Biochemist: The starting design is a nanobody against a Streptomyces gas vesicle protein of the GvpL/GvpF family, possibly just one domain of it.

Target: MTVYVYAITGAGHPCRLDGLSGVGADPSGVRTVTADALRAVVSDVREEPRPKRRDLTAHQEVQDRLMADGTALPLRFGYTAPDDDAVRAVLEDRGQEYLAILERLDGSAEFHLRVAQAERRPA

Starting nanobody: QVQLAESGGGLVQPGGSLRLSCSASGGTSRIFNEGWYRQAPGKQRELVASIFSFLAGLTNYADSVKGRFTISRDNVEKRVYLEMNNLKPEDTAVYYCNAATFSKQYWGQGTQVTVSS

Predicted structure:
């Protein structure tokens, strides 16, 4: 099992993930991994997803939900980690950096517009 | 694995400018976050600037360099740059390129920047 990463949020983000299937041929749903004041929004996958139409749509649906409910740092399609501990380690090592970015962008209409435009404009 | 190589360091007078470059080779497709750190003698390594490799090229800067330094990425050449303007003696340090995946971080060998009369 590999961990697929959609985005990073602050611990105060509601992270309402109900009904989201996530990427993968046999999707396992969408969950969070928490480290200090940060969360990663993730799914378990059997192998690295390729950028197929279904998985790209699932990825975008997760990010659209997160951006509608608050500020998140969205990742491009395809970032994986070997396990939750690897994800936690990154959040711990770089936590102050990501917190500072999230706080700066909180409430920024320009940032939310840039993310929405990029997610809707593949090649 | 990913290999990082810095260039562009050197000796410069206060108020001067330098441009650091970092090239990445190897399995770079997993890098989501790149940046520059620096370490002065007797001090801990500190973040100078970072850039997320996702859609908007989102950047972050240490307060001490805001308005003077600019990080950018050339996705075609797989290079990250640090433009350093209005350099001050307190910017003297070894500058390290950094790249992060969700498995590990990668570091360059470092390039010396010295700001001195």
């Amino acid at each position: 099992m590999t961990v697929y990463v959609y985005a990073i949020t602050g611990a105060g983000h509601p992270c309402r993930l109900d009904g989201l299937s996530g990427v993968g041929a046999d999707p396992s749903g969408v969950r969070t991994v928490t480290a200090d004041a940060l969360r990663a929004v993730v799914s378990d996958v059997r192998e690295e997803p390729r950028p197929k139409r279904r998985d790209l749509t699932a990825h975008q649906e997760v990010q659209d939900r997160l951006m509608a409910d608050g500020t998140a740092l969205p990742l491009r399609f395809g970032y994986t980690a070997p396990d939750d501990d690897a994800v936690r380690a990154v959040l711990e090592d770089r936590g102050q950096e990501y917190l500072a970015i999230l706080e700066r962008l909180d409430g920024s209409a320009e940032f939310h517009l840039r993310v929405a435009q990029a997610e809707r404009r593949p090649a | 694995q990913v290999q990082l190589a810095e260039s562009g360091g050197g000796l410069v007078q206060p108020g001067g400018s330098l441009r650091l470059s970092c090239s990445a080779s190897g399995g770079t497709s997993r890098i989501f976050n790149e940046g520059w750190y620096r370490q002065a003698p007797g001090k801990q390594r500190e973040l100078v600037a970072s850039i997320f490799s996702f859609l908007a090229g989102l950047t972050n800067y240490a307060d001490s360099v805001k308005g003077r330094f600019t990080i950018s990425r050339d996705n075609v050449e797989k290079r990250v740059y640090l433009e350093m303007n209005n350099l001050k003696p307190e910017d003297t340090a070894v500058y390290y390129c950094n790249a992060a995946t969700f498995s590990k971080q990668y570091w360059g060998q470092g390039t010396q920047v010295t700001v001195s009369s």

With residues numbered sequentially along each chain, how does it sit?

Structural biologist: Structures and outcomes here are all model predictions, so experiments could show different effects on binding. CDR1 lies against the target's loops, pairing its Arg30 with target Glu48. CDR2 reaches from the target's Leu73–Arg76 loop to helical residues including Ile101. From CDR3, Phe102 nestles among the target's Val5, Leu75, Tyr79, Ala81, Val87 and Val90. Several polar binder residues hydrogen-bond to target Arg94.

Biochemist: True or false: F32L in CDR1 would favor binding.

Structural biologist: False; predicted binding is about the same, so the parent sequence stays. Like phenylalanine, leucine rests on the target's Leu75 and Tyr79. A few neighboring contacts fade, but a sizable hydrophobic side chain seems sufficient.

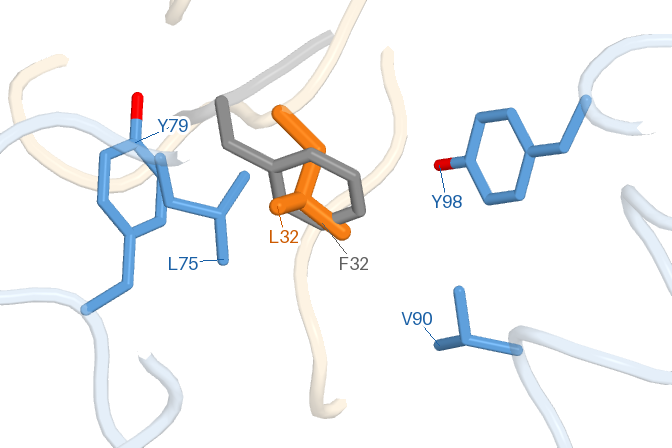
F32L beside target Leu75 and Tyr79, with the old side chain gray, the new one orange and target residues blue. These views use one predicted model apiece and draw its polar contacts as dashes; the description keeps to bonds found in a majority of the models.

Biochemist: Weaker or stronger with S103A in CDR3?

Structural biologist: Stronger, in the prediction, and it becomes the parent sequence. Both residues merely graze target Pro82, and binder Tyr37 loses its hydrogen bond to target Arg94, so the contacts don't explain the gain.

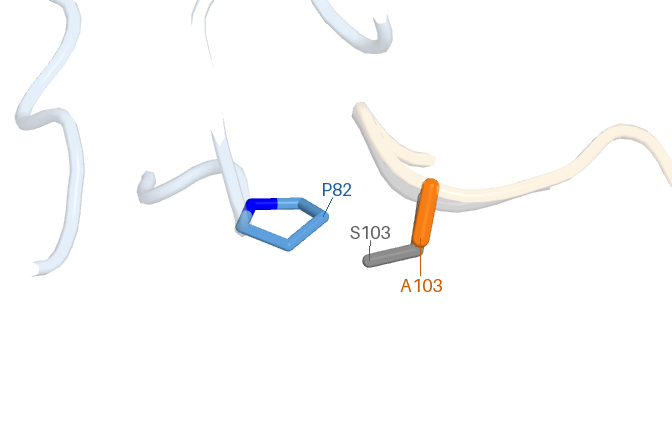
S103A near target Pro82.

Biochemist: Any benefit from F102Y next door?

Structural biologist: None; it's a large predicted liability, and we drop it. The variant has no reliable placement on the target. Phenylalanine sat in a mostly nonpolar pocket, which may lack room or a partner for the added hydroxyl.

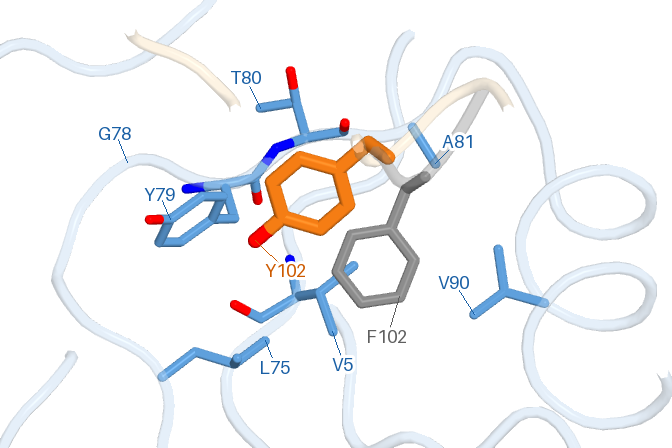
F102Y overlaid on the earlier pose, among target Val5, Leu75, Tyr79, Ala81 and Val90.

Biochemist: Suppose I order R30L, L55A, T59V and A103V together, spanning all three CDRs. Better or worse?

Structural biologist: Far worse, computationally, with no dependable pose, so keep the parent sequence. Leucine cannot reproduce Arg30's salt bridge to target Glu48 or its hydrogen bond to Thr80, and alanine shortens the side chain touching target Phe111. Either could matter, but four simultaneous swaps obscure the cause.

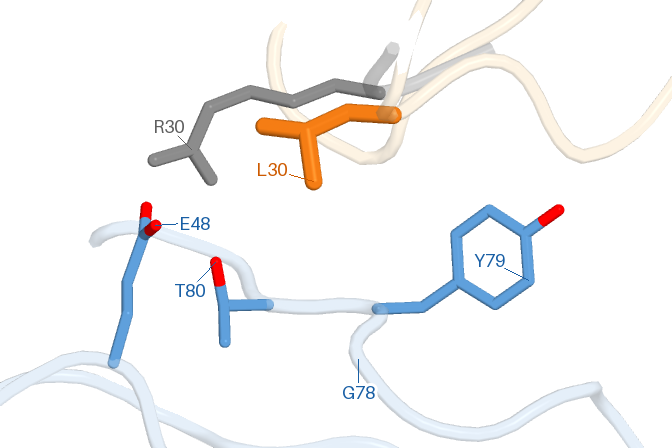
R30L near target Glu48, Tyr79 and Thr80.

Biochemist: What happens with A56P in CDR2?

Structural biologist: Predicted binding goes up, and we carry it forward. Alanine had no consistent contact in the parent sequence, whereas proline's backbone hydrogen-bonds to target Arg114. Its ring may hold the loop in a suitable shape, though binder Ser53 loses a backbone bond to target Arg76.

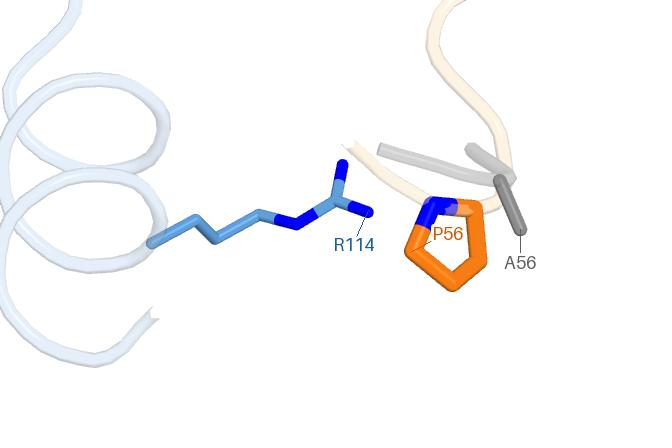
A56P beside target Arg114.

Biochemist: True or false: F32S would favor binding.

Structural biologist: False; modelled binding falls sharply, so Phe32 stays. In this parent sequence its ring touches target Leu75, Tyr79, Val90 and Tyr98, and serine keeps only Tyr79. Since leucine was tolerated, the need is probably hydrophobic bulk rather than aromaticity.

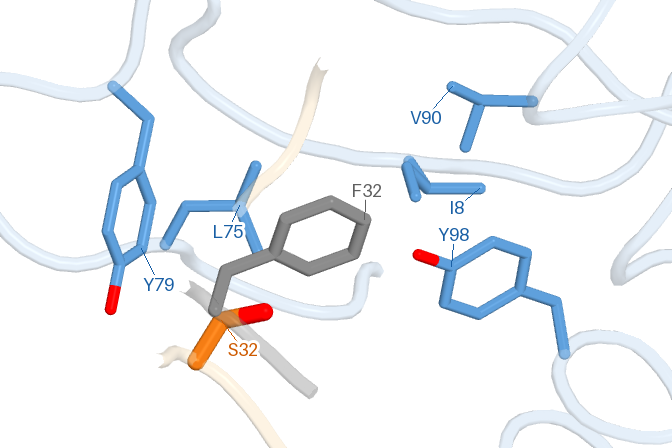
F32S among target Leu75, Tyr79, Val90 and Tyr98.

Biochemist: Weaker or stronger with S50K, F54M, G57L and T59I in CDR2?

Structural biologist: Much weaker by prediction, with no credible pose, and we discard it. Binder Ser50 hydrogen-bonded to target Glu97, while Phe54 covered the target's Pro74–Arg76 stretch. Losing that ring, or crowding the loop with lysine and leucine, might be responsible.

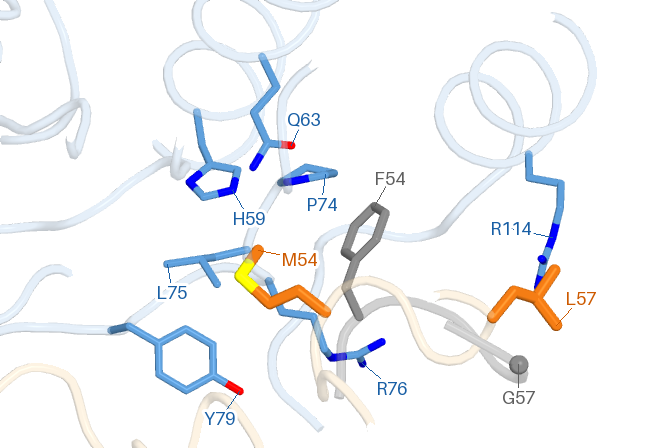
F54M and G57L overlaid on the earlier pose, near target Pro74, Leu75, Arg76 and Arg114.

Biochemist: Any benefit from N33R, F52L, S53G and Q105R?

Structural biologist: None; predicted binding suffers badly, the pose is uncertain, and the parent sequence stands. Binder Asn33 and Gln105 both hydrogen-bonded to target Arg94. Arginines there could repel it, though neither swap is isolated.

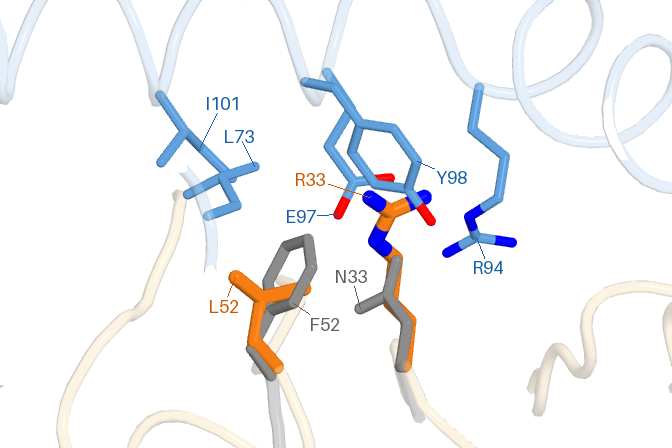
N33R and F52L overlaid on the earlier pose, near target Arg94, Tyr98 and Ile101.

Biochemist: Would I do better or worse ordering I31L, S50W, L58A and F102M?

Structural biologist: Much worse, the model suggests, without a trustworthy pose, so pass on it. Tryptophan is far bulkier than the serine facing target Glu97, alanine trims the leucine touching target Leu105 and Phe111, and the pocket loses its ring. Any of these could contribute.

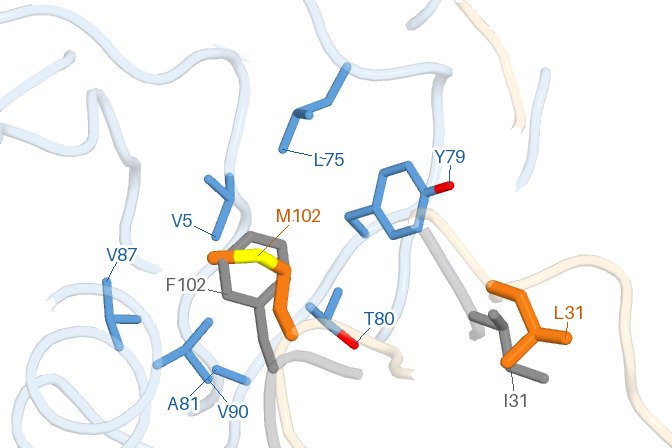
F102M and I31L with target Val5, Leu75, Tyr79 and Val90.

Biochemist: What happens with S29Y, F52L, S53R and A100L?

Structural biologist: Binding is expected to rise, and all four enter the parent sequence. Binder Leu100 adds target Val90 to alanine's contact with Arg94, while Leu52 keeps target Tyr98 and Ile101 but gives up Leu73. Binder Tyr29 and Arg53 only brush the surface, the latter forfeiting serine's hydrogen bond to target Tyr79. Elsewhere, binder Asn60 gains a bond to target Arg104, and Asn33 loses one to Arg94. Extra hydrophobic contact may help, but no single swap earns the credit.

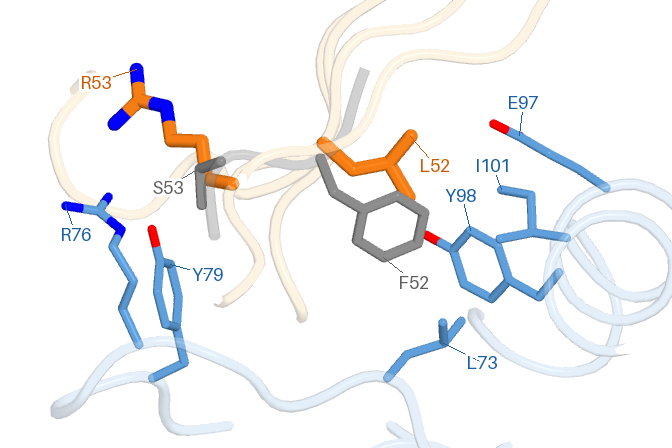
F52L and S53R near target Arg76, Tyr79, Tyr98 and Ile101.

Biochemist: True or false: on this parent sequence, F102Y would favor binding.

Structural biologist: False; predicted binding again drops steeply, with no convincing pose, so Phe102 remains. Its pocket still includes target Val5, Leu75 and Val90, and apparently disfavors the hydroxyl in both backgrounds.

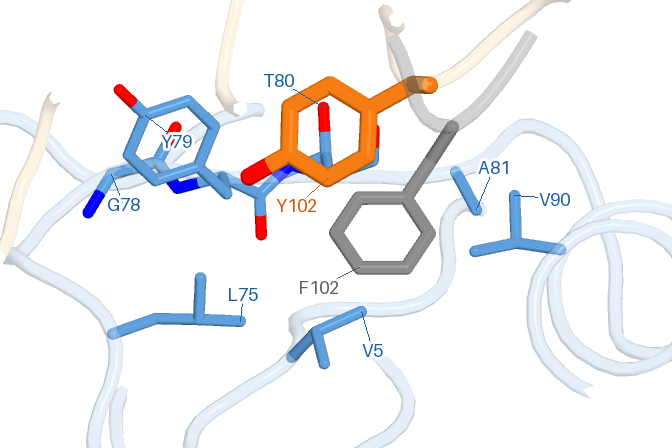
F102Y overlaid on the earlier pose, among target Val5, Leu75, Tyr79 and Val90.

Biochemist: Weaker or stronger with N33L, R53T, L55F and Q105E?

Structural biologist: Far weaker as modelled, so we leave it. Binder Glu105 forms a salt bridge with target Arg94, and Thr53 bonds to target Tyr79. However, Leu33 loses asparagine's hydrogen bond to target Tyr98, Phe55 lacks leucine's backbone bond to target Pro74, and binder Leu52 leaves target Tyr98 and Ile101. The losses seem to outweigh the gains.

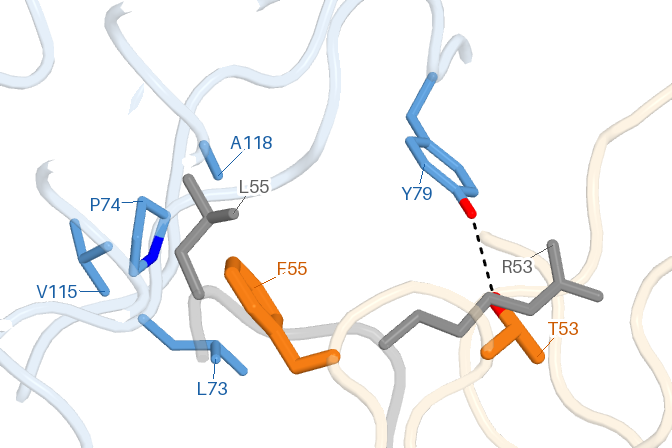
L55F and R53T near target Pro74, Tyr79 and Val115, with the old binder overlaid on the new pose.

Biochemist: Any benefit from I31S, R53G, F54T and F102L?

Structural biologist: None; it's a heavy predicted cost, and the parent sequence holds. Binder Ser31 keeps the backbone bond to target Tyr79, and Gly53 gains one to target Arg76. But Thr54 and Leu102 both lose target Leu75, and binder Arg30 abandons target Glu48 to sit near the like-charged Arg76. Thinner packing and repulsion may both contribute.

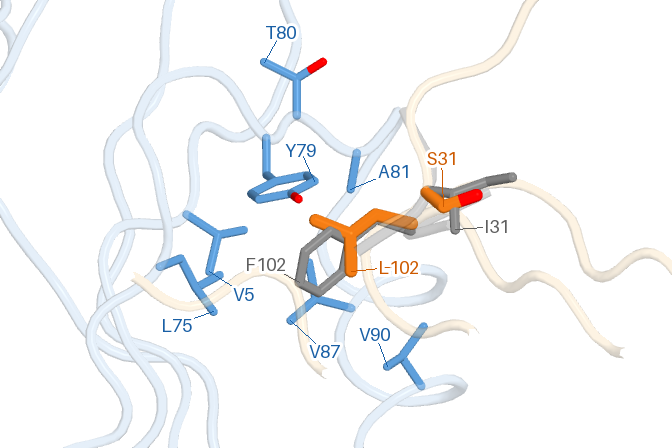
F102L and I31S with target Val5, Leu75, Tyr79 and Val90.

Biochemist: Is I31V alone a better or worse order?

Structural biologist: Neither; computed binding is about level, so we keep Ile31. Both residues bond to target Tyr79 through the backbone, which probably makes this small trim unimportant.

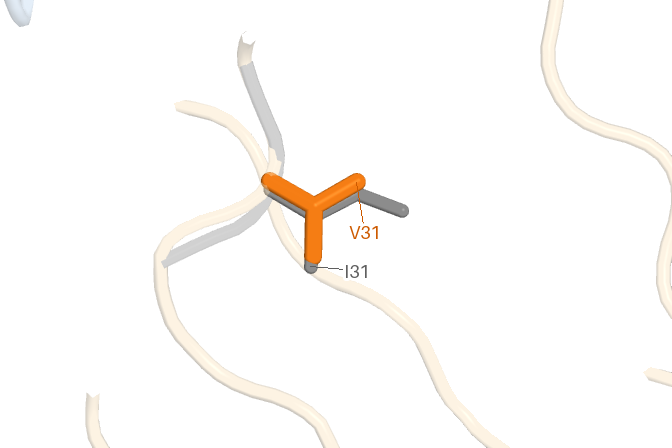
I31V, with no target residue close enough to draw.

Biochemist: What happens with R53T by itself?

Structural biologist: Predicted binding goes down, so Arg53 stays. Arginine only skimmed target Arg76 and Tyr79, whereas threonine hydrogen-bonds to Tyr79, and binder Tyr29 gains contacts. Yet binder Phe32, Tyr37 and Leu47 lose target Leu75, Arg94 and Glu97, respectively. The new bond may come at the price of a poorer overall fit.

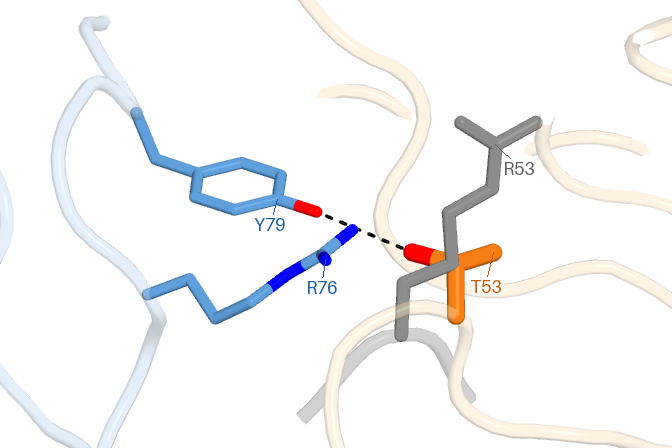
R53T beside target Arg76 and Tyr79.

Biochemist: True or false: L52I, R53W, L55M and F102E would favor binding.

Structural biologist: False; predicted binding is far poorer, no pose is well supported, and we set it aside. Burying glutamate in Phe102's hydrophobic pocket is a plausible cause, though the three CDR2 swaps could also disturb the fit.

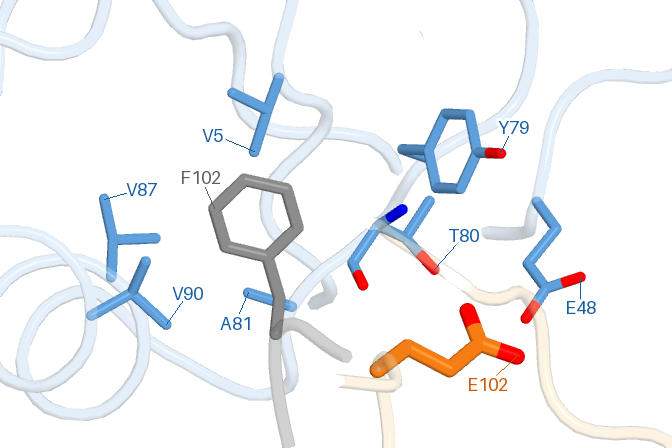
F102E overlaid on the earlier pose, among target Val5, Tyr79, Val87 and Val90.

Biochemist: Weaker or stronger with L52R, L100V, F102V and A103S?

Structural biologist: Considerably weaker in the model, again without a reliable pose, so the parent sequence stays. The valines shrink two side chains that touched target Val90, arginine brings charge toward target Tyr98 and Ile101, and A103S reverses an earlier gain. Their effects can't be separated.

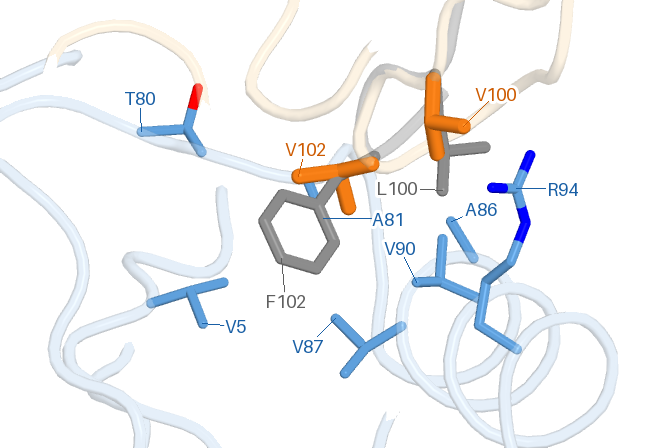
F102V and L100V overlaid on the earlier pose, near target Val5, Val90 and Arg94.

Biochemist: Which design comes out best overall?

Structural biologist: The one carrying S29Y, F52L, S53R, A56P, A100L and S103A. Its modelled interface is confident, and it is predicted to bind far better than the start.

Final nanobody: QVQLAESGGGLVQPGGSLRLSCSASGGTYRIFNEGWYRQAPGKQRELVASILRFLPGLTNYADSVKGRFTISRDNVEKRVYLEMNNLKPEDTAVYYCNALTFAKQYWGQGTQVTVSS

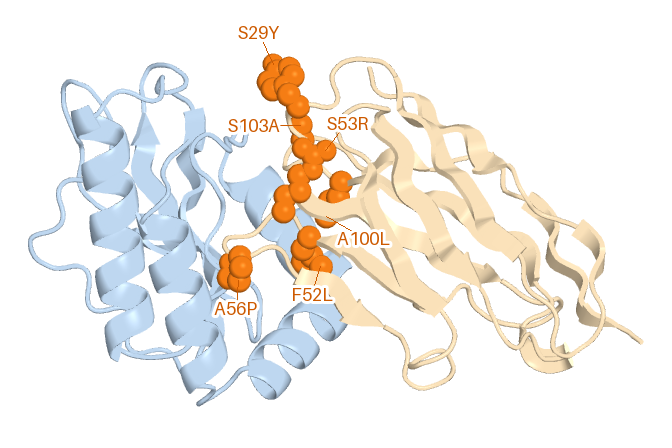
The final complex, target pale blue and binder pale orange, with side chains that differ from the start as orange spheres.

Biochemist: So what does this target want from a binder?

Structural biologist: The predictions favor phenylalanine at binder position 102, filling the pocket around target Val5, Leu75 and Val90, and a large hydrophobic residue at 32. They favor proline at 56, arginine over threonine at 53, and alanine over serine at 103, while 31 accepts isoleucine or valine.

With less direct evidence, they favor hydrophobic side chains at binder positions 52, 54, 55, 58 and 100, Arg30 facing target Glu48, and neutral hydrogen-bonding residues around target Arg94, Glu97 and Tyr98.

They argue against tyrosine at 102, serine at 32 and, more tentatively, charge in the hydrophobic patches or extra bulk at 50. A new hydrogen bond or salt bridge seems a poor trade when it costs existing packing.